User: What surface does this minibinder cover on its target, the cellobiose-specific IIA component of a PTS system from Erysipelotrichaceae?

Target: MNEVDLTQKIEQRLLMIVAHAGDANAKVFDAIDEYESGDTERAYAILDEAQKELLIAHRSQYELMNEEAQGEEIVPSILMIHAMDICMNAANSIQYTKRLIALLETKK

Starting binder: MSEKIKKLLNDLLALPDPSEEEFANAMKELFEIADEELANAKSEEEKDKIKFFKPFALKIIQQLQQYFALLRALKNSQ

Predicted starting complex, target first:
């Protein structure tokens, strides 16, 4: 496999990682909407769905890193850095929102 | 990426369930390796490579830390 073909294959895996992490982050906003409408249980259920979607992205990233490490070539790229950042941002968004909802509930 | 940083990442990836302490130690070791390699660098090109690969390796370690934290969180929610 030449360098261009390998790059395109890795790029497509990274784009799928970005998509799953983006979906997880979008679900965080859906959960906030449900909380604002008064449905706290639905908000938490959506956040759990977001965590499951994020697991898909994280697992794919872990598998990619492990494959690259076994070939002794973890090759940095702007898309790889972007995918890692989006995964980390989605993870923080979920955790922050869960903590915020819990705090607001204790003040009711 | 230097052979020492590659070994650090490979050793971390080989752990089946790294603890928060093991992630913290990996980050500390990364900075020690990067500082040593930067001090021994003999050209601006070599320095630029170290300056690029240090934050890249750090992102990998942090991503792994979040992945295993997520796995633990999902296990505890069952």

Advisor: It covers two helices and their connecting loop, a largely nonpolar surface that includes the target's Leu55, Tyr62, Met65, Pro76 and Met84, alongside charged Arg59 and Asp85. The binder's third helix makes most of the contacts. All structures and binding changes here are computed predictions, not observations. Each trial makes one substitution in the template, the best binder so far.

User: Could Ile60 to Val boost binding?

Advisor: Yes, it is predicted to, and Val60 enters the template. Both side chains reach from the third helix to the target's Met65, Ile74 and Met84, although binder Leu13 now loses Met65. The smaller valine may fit more easily, but the contacts don't explain the gain.

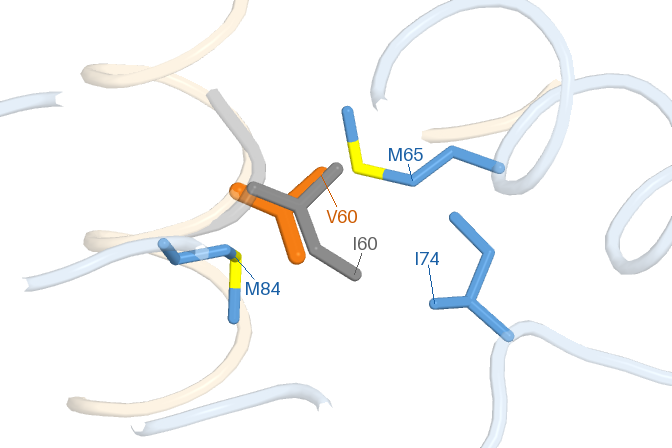
Ile60 to Val, with the old side chain gray, the new one orange, and target Met65, Ile74 and Met84 blue. Each close-up shows one of several predicted models, with close polar atoms joined by dashes; only those that persist from model to model count as bonds in the text.

User: Does Phe56 to Tyr improve, impair or maintain binding?

Advisor: It greatly impairs predicted binding. Phenylalanine nestles among the target's Ile74, Pro76, Ile81 and Met84, whereas the tyrosine variant cannot be placed reliably. This greasy patch probably offers an added hydroxyl nothing to replace its bonds to water.

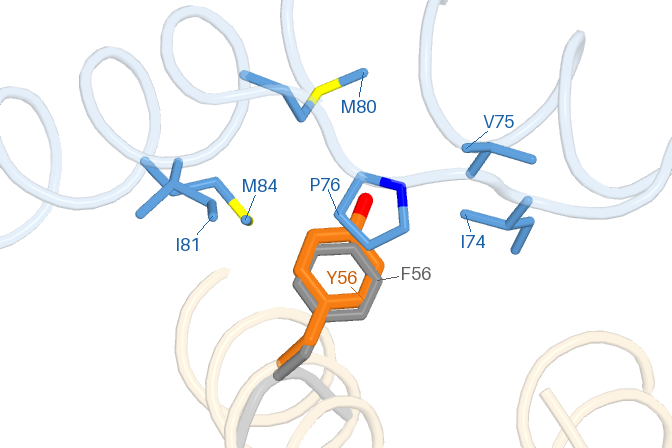
Phe56 to Tyr beside target Ile74, Pro76, Ile81 and Met84.

User: Is Leu13 to Gln a favourable change?

Advisor: No, the prediction is strongly unfavourable. Leucine, on the first helix, rests against target Tyr62, and with glutamine the binding arrangement becomes uncertain. A polar amide seems a poor replacement for hydrocarbon against that ring.

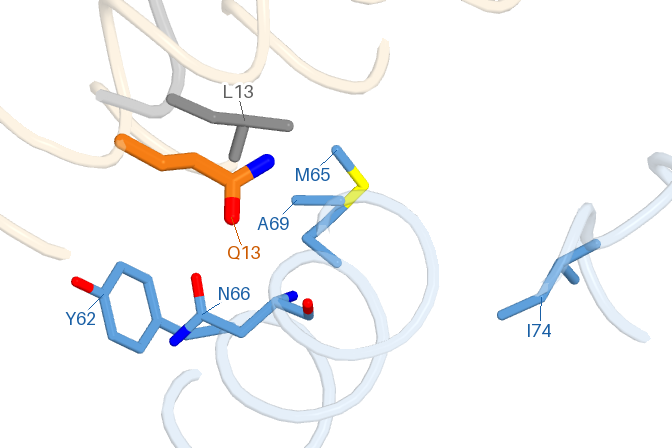
Leu13 to Gln near target Tyr62, Met65 and Asn66.

User: Compared with the template, does the Gln66 to Leu version bind better?

Advisor: No, modelled binding declines. On the third helix, glutamine touches target Met88 and hydrogen-bonds to target Asn92. Leucine cannot make that bond, a plausible cause, though there is no dependable structure of the variant to check.

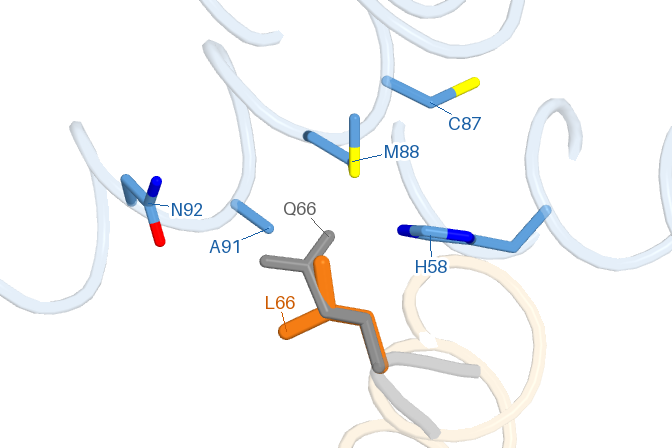
Gln66 to Leu near target Met88 and Asn92.

User: Could Tyr67 to Ala weaken the interaction?

Advisor: Yes, a large loss is predicted. This third-helix tyrosine spans the target's His58, Arg59 and Tyr62. The alanine variant finds no convincing placement, presumably because a methyl group covers so little of that surface.

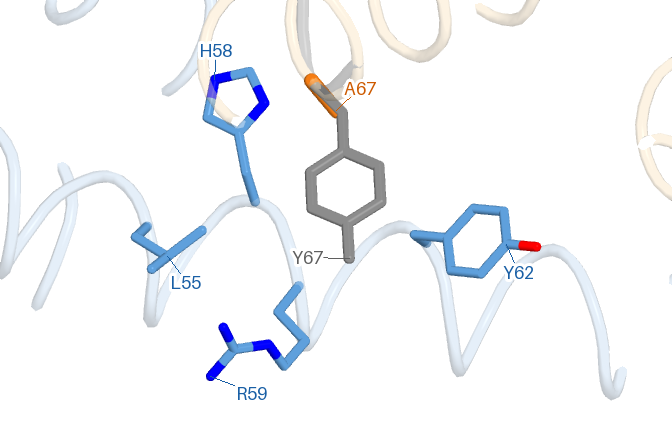
Tyr67 to Ala, laid onto the template's pose, with target His58, Arg59 and Tyr62.

User: Suppose Gln63 to Phe is introduced. What happens?

Advisor: Predicted binding improves greatly, and Phe63 joins Val60 in the template. Glutamine touches the target's Gln61 and Met84. Phenylalanine keeps both and adds His58, Tyr62, Met65, Cys87 and Met88, apparently filling a mostly hydrophobic pocket between the target's helices. Nearby, binder Gln66 gains hydrogen bonds to the target's His58 and Met88 backbone.

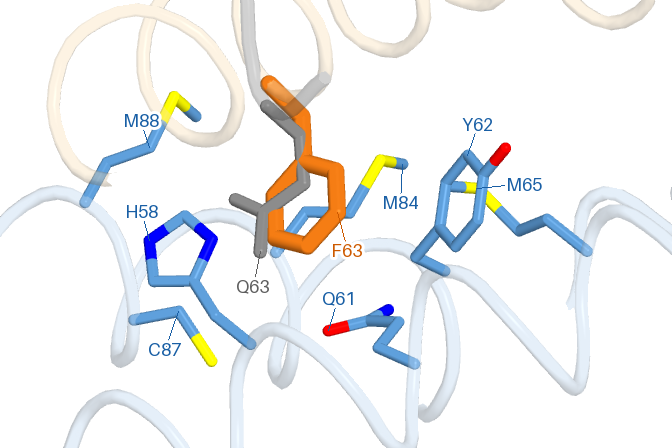
Gln63 to Phe among target His58, Tyr62, Met65, Met84 and Met88.

User: Could Leu74 to Glu raise affinity?

Advisor: Yes, computed affinity rises, so Glu74 is carried forward. Near the end of the third helix, leucine only grazes the target's Gln51 and Leu55, while glutamate settles against Leu55. Its carbon stem may supply packing while its charge faces water at this edge.

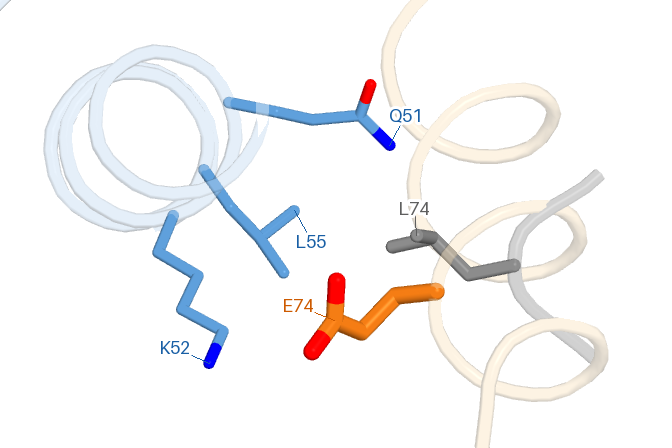
Leu74 to Glu near target Gln51, Lys52 and Leu55.

User: Would Tyr67 to Gln help, hurt or preserve binding?

Advisor: It is expected to hurt. Glutamine hydrogen-bonds to the target's His58 and still touches Tyr62, but gives up Leu55 and Arg59. The new bond apparently cannot repay the lost coverage.

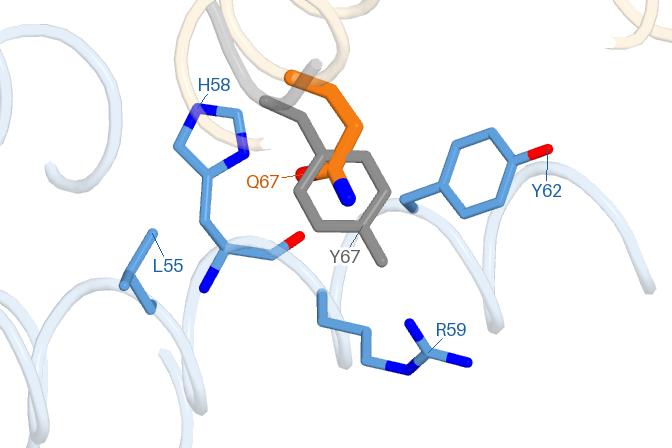
Tyr67 to Gln beside target Leu55, His58, Arg59 and Tyr62.

User: Is Lys6 to His favourable for binding?

Advisor: No, it is predicted to be unfavourable. This first-helix lysine forms a salt bridge with Glu73 in the target's loop. Histidine touches the target's Ala69 and Glu73 and bonds to the Glu72 backbone, but, being mostly uncharged, probably cannot replace that attraction.

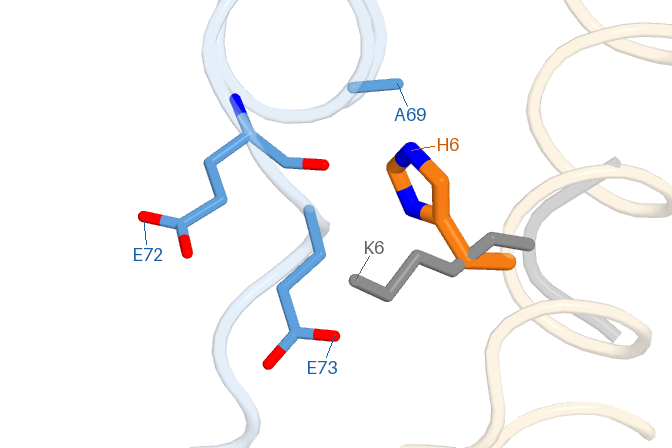
Lys6 to His near target Ala69, Glu72 and Glu73.

User: Does the Lys59 to Ala version improve on the template?

Advisor: No, computed binding falls sharply. Lysine extends from the third helix along the target's Ile81 and Met84 to a salt bridge with Asp85. Alanine merely brushes target Met84 and Met88, so the cost likely reflects losing reach and charge together.

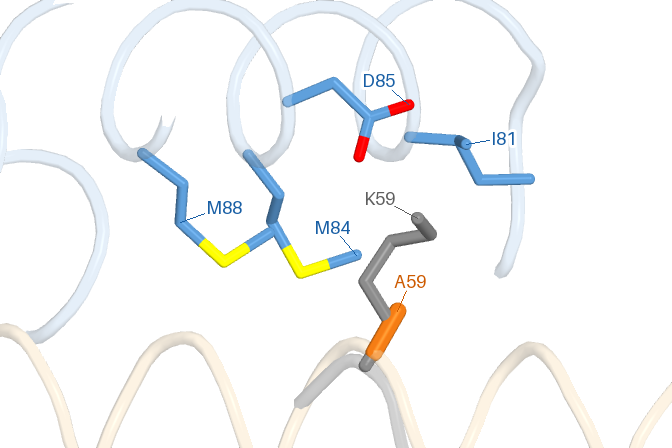
Lys59 to Ala beside target Ile81, Met84 and Asp85.

User: Could Tyr67 to Asp weaken binding?

Advisor: Unlikely; predicted binding stays similar, and the template keeps tyrosine. Aspartate loses the target's Leu55 and Tyr62 but hydrogen-bonds to His58 and forms a salt bridge with Arg59. That charge pairing, unavailable to glutamine, may offset the missing ring.

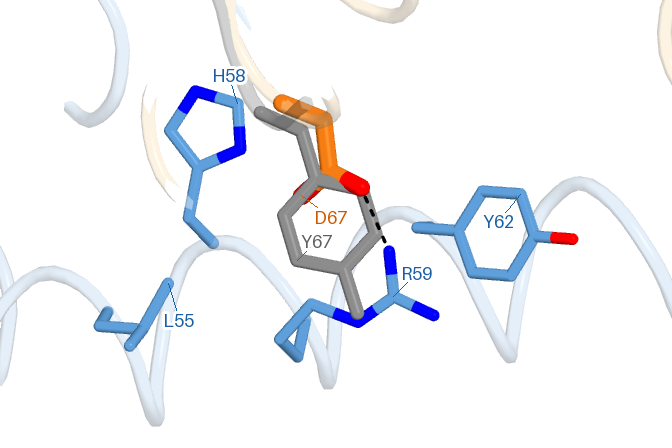
Tyr67 to Asp beside target His58 and Arg59.

User: What would happen with Phe53 to Ile?

Advisor: Little change is expected, and phenylalanine stays. Its contact with target Pro76 fades with isoleucine, while neighbouring binder Phe52 gains target Ile81. This ring, early in the third helix, seems to contribute little that cannot be replaced.

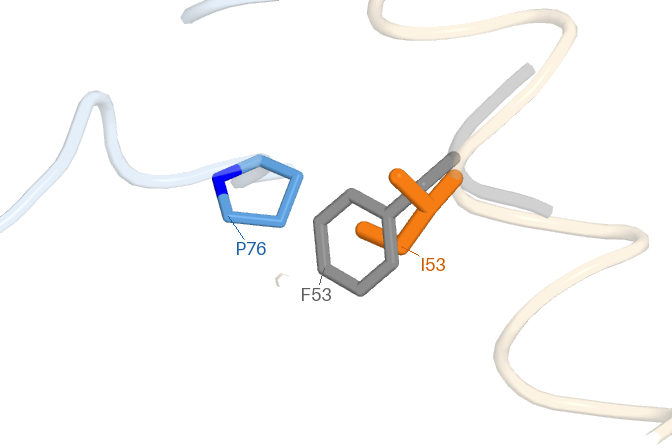
Phe53 to Ile beside target Pro76.

User: Could Leu13 to Arg strengthen binding?

Advisor: No, modelled binding is far weaker. Arginine trades leucine's packing against target Tyr62 for a hydrogen bond to target Asn66. As with glutamine, a polar group appears to be no substitute for that nonpolar contact.

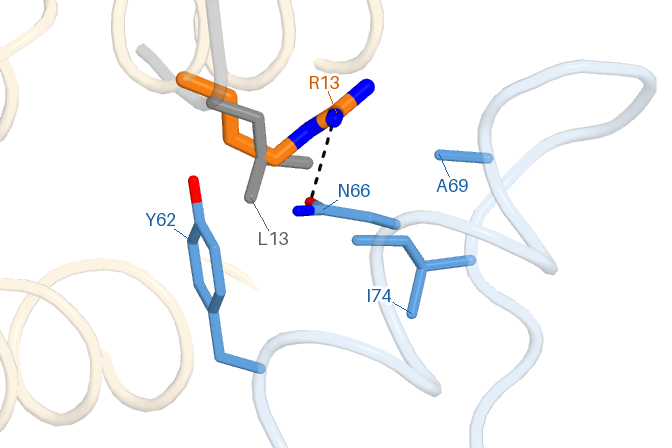
Leu13 to Arg near target Tyr62 and Asn66.

User: Estimate whether Phe63 to Asn improves, impairs or maintains binding.

Advisor: It impairs predicted binding. Of the target residues surrounding the ring, asparagine reaches only Met84. A short polar side chain presumably leaves the pocket underfilled, much as glutamine does.

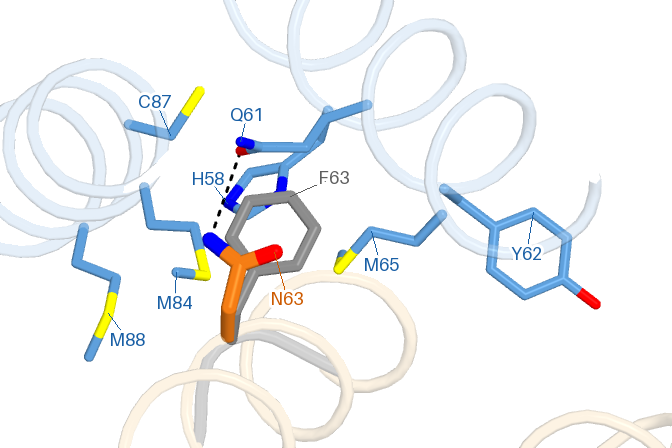
Phe63 to Asn among target His58, Tyr62, Met84 and Met88.

User: With Phe63 and Glu74 now in place, is Tyr67 to Ala favourable?

Advisor: No, the prediction is again very unfavourable. Alanine retains the target's His58 but loses Leu55, Arg59 and Tyr62, and binder Gln66 loses its bond to His58. Unlike aspartate, alanine has no polar group to compensate, which may explain the difference.

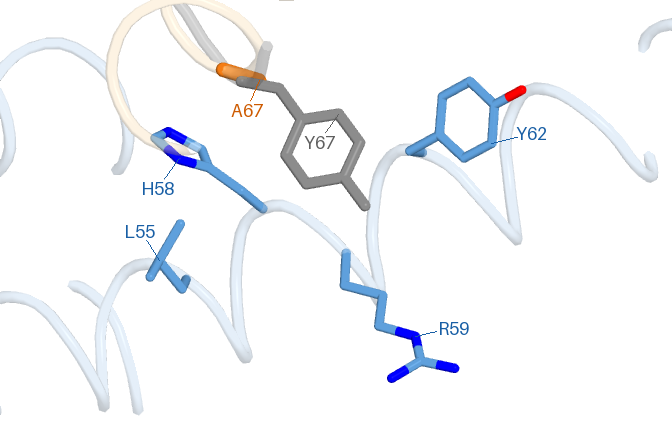
Tyr67 to Ala beside target Leu55, His58, Arg59 and Tyr62.

User: Does the Asn10 to Ile version bind better than the template?

Advisor: No, computed binding declines. On the first helix, asparagine hardly reaches target Ala69, while isoleucine lies against both it and target Glu72. However, binder Met1 and Lys6 lose their hydrogen bond and salt bridge to target Glu73, which may outweigh the added packing.

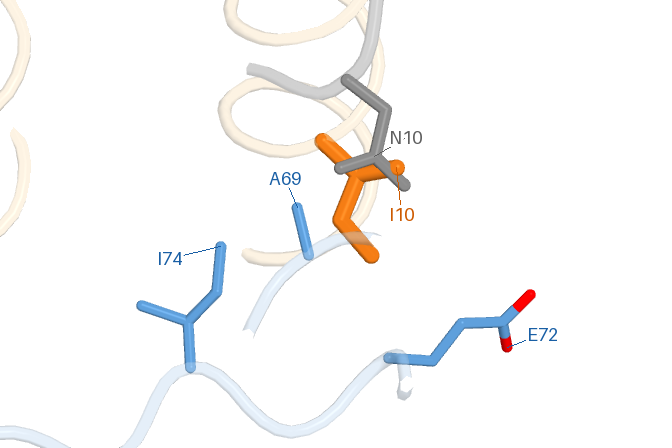
Asn10 to Ile near target Ala69, Glu72 and Ile74.

User: Could Asn10 to Tyr weaken the interaction?

Advisor: Yes, it is expected to. Tyrosine reaches further than asparagine, touching the target's Ala69, Glu73 and Ile74 and bonding to the Ile74 backbone. Yet binder Met1 again loses its bond to Glu73, suggesting that bulk here disturbs the fit against the loop.

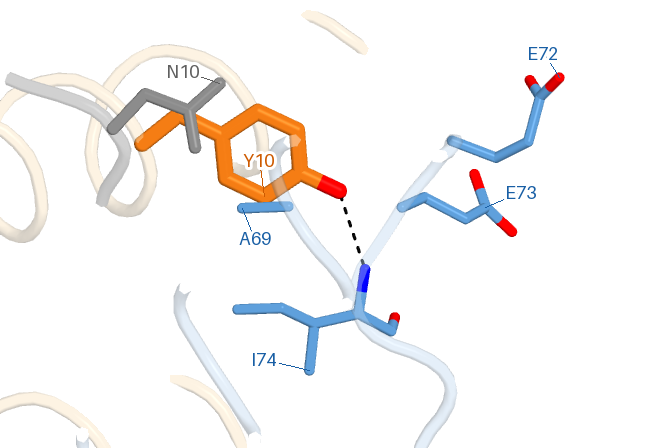
Asn10 to Tyr near target Ala69, Glu73 and Ile74.

User: Suppose the substitution is Leu13 to Thr. What follows?

Advisor: Predicted binding weakens. Threonine touches the target's Asn66 and Ala69, and a backbone hydrogen bond replaces the packing against target Tyr62. Binder Asn10 also gains hydrogen bonds to the target's backbone, perhaps making this loss milder than with glutamine or arginine.

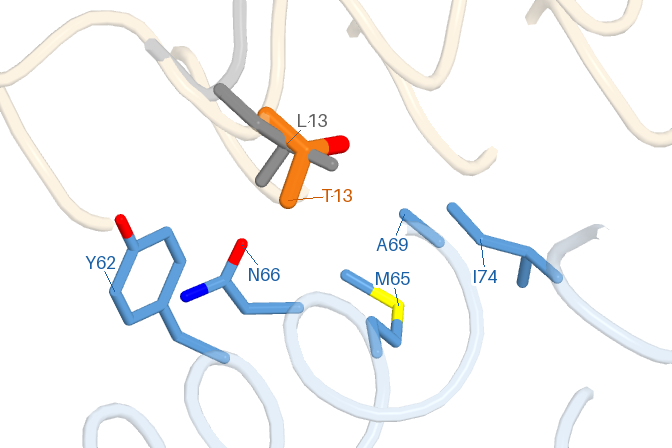
Leu13 to Thr near target Tyr62, Asn66 and Ala69.

User: Could Leu70 to His boost binding?

Advisor: No, it reduces modelled binding. This third-helix leucine leans on target His58. Histidine hydrogen-bonds to that residue and the target's Gln51 backbone, and adds packing nearby, but binder Gln66 loses its bonds to target His58 and Met88. The two binder residues may compete for His58.

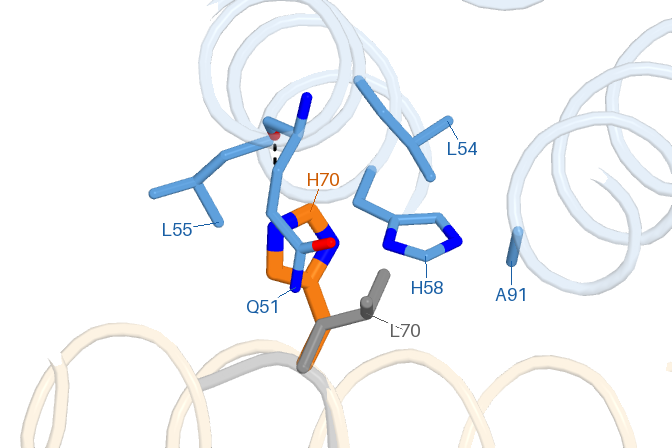
Leu70 to His near target Gln51, Leu54, Leu55 and His58.

User: Which design ranks highest overall, and what does this target want from a binder?

Advisor: The best combines Ile60 to Val, Gln63 to Phe and Leu74 to Glu, and is predicted to bind far better than the start.

Final binder: MSEKIKKLLNDLLALPDPSEEEFANAMKELFEIADEELANAKSEEEKDKIKFFKPFALKVIQFLQQYFALLRAEKNSQ

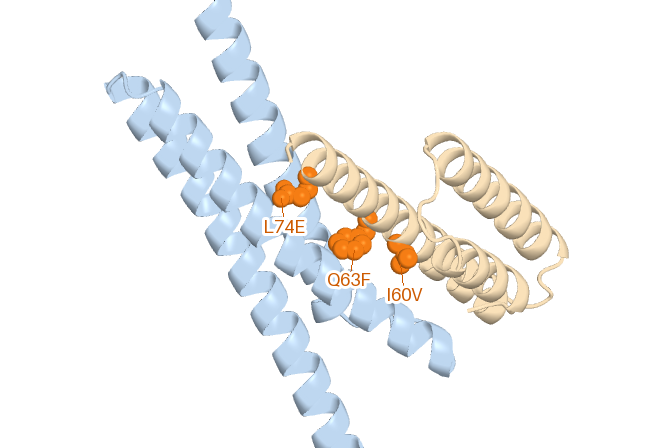
The final complex, with the target pale blue, the binder pale orange, and side chains that differ from the start as orange spheres.

The predictions favour a nonpolar centre on the binder: Phe63 between the target's helices, Phe56 beside its loop, compact Val60 against its methionines, and Leu13 on its Tyr62. Around that centre, they favour matched polar partners, with binder Lys59 and Lys6 paired with target Asp85 and Glu73, and binder Gln66 free to make its hydrogen bonds. Binder position 67 takes either a broad tyrosine or an aspartate that pairs with target Arg59. At the binder's edges, position 74 prefers glutamate to leucine, and position 53 tolerates isoleucine.

They disfavour polar replacements at binder positions 13, 56 and 63, alanine at 59 or 67, and bulk at 10. They also argue against histidine at 6 or 70, where new contacts come at the expense of existing salt bridges or hydrogen bonds.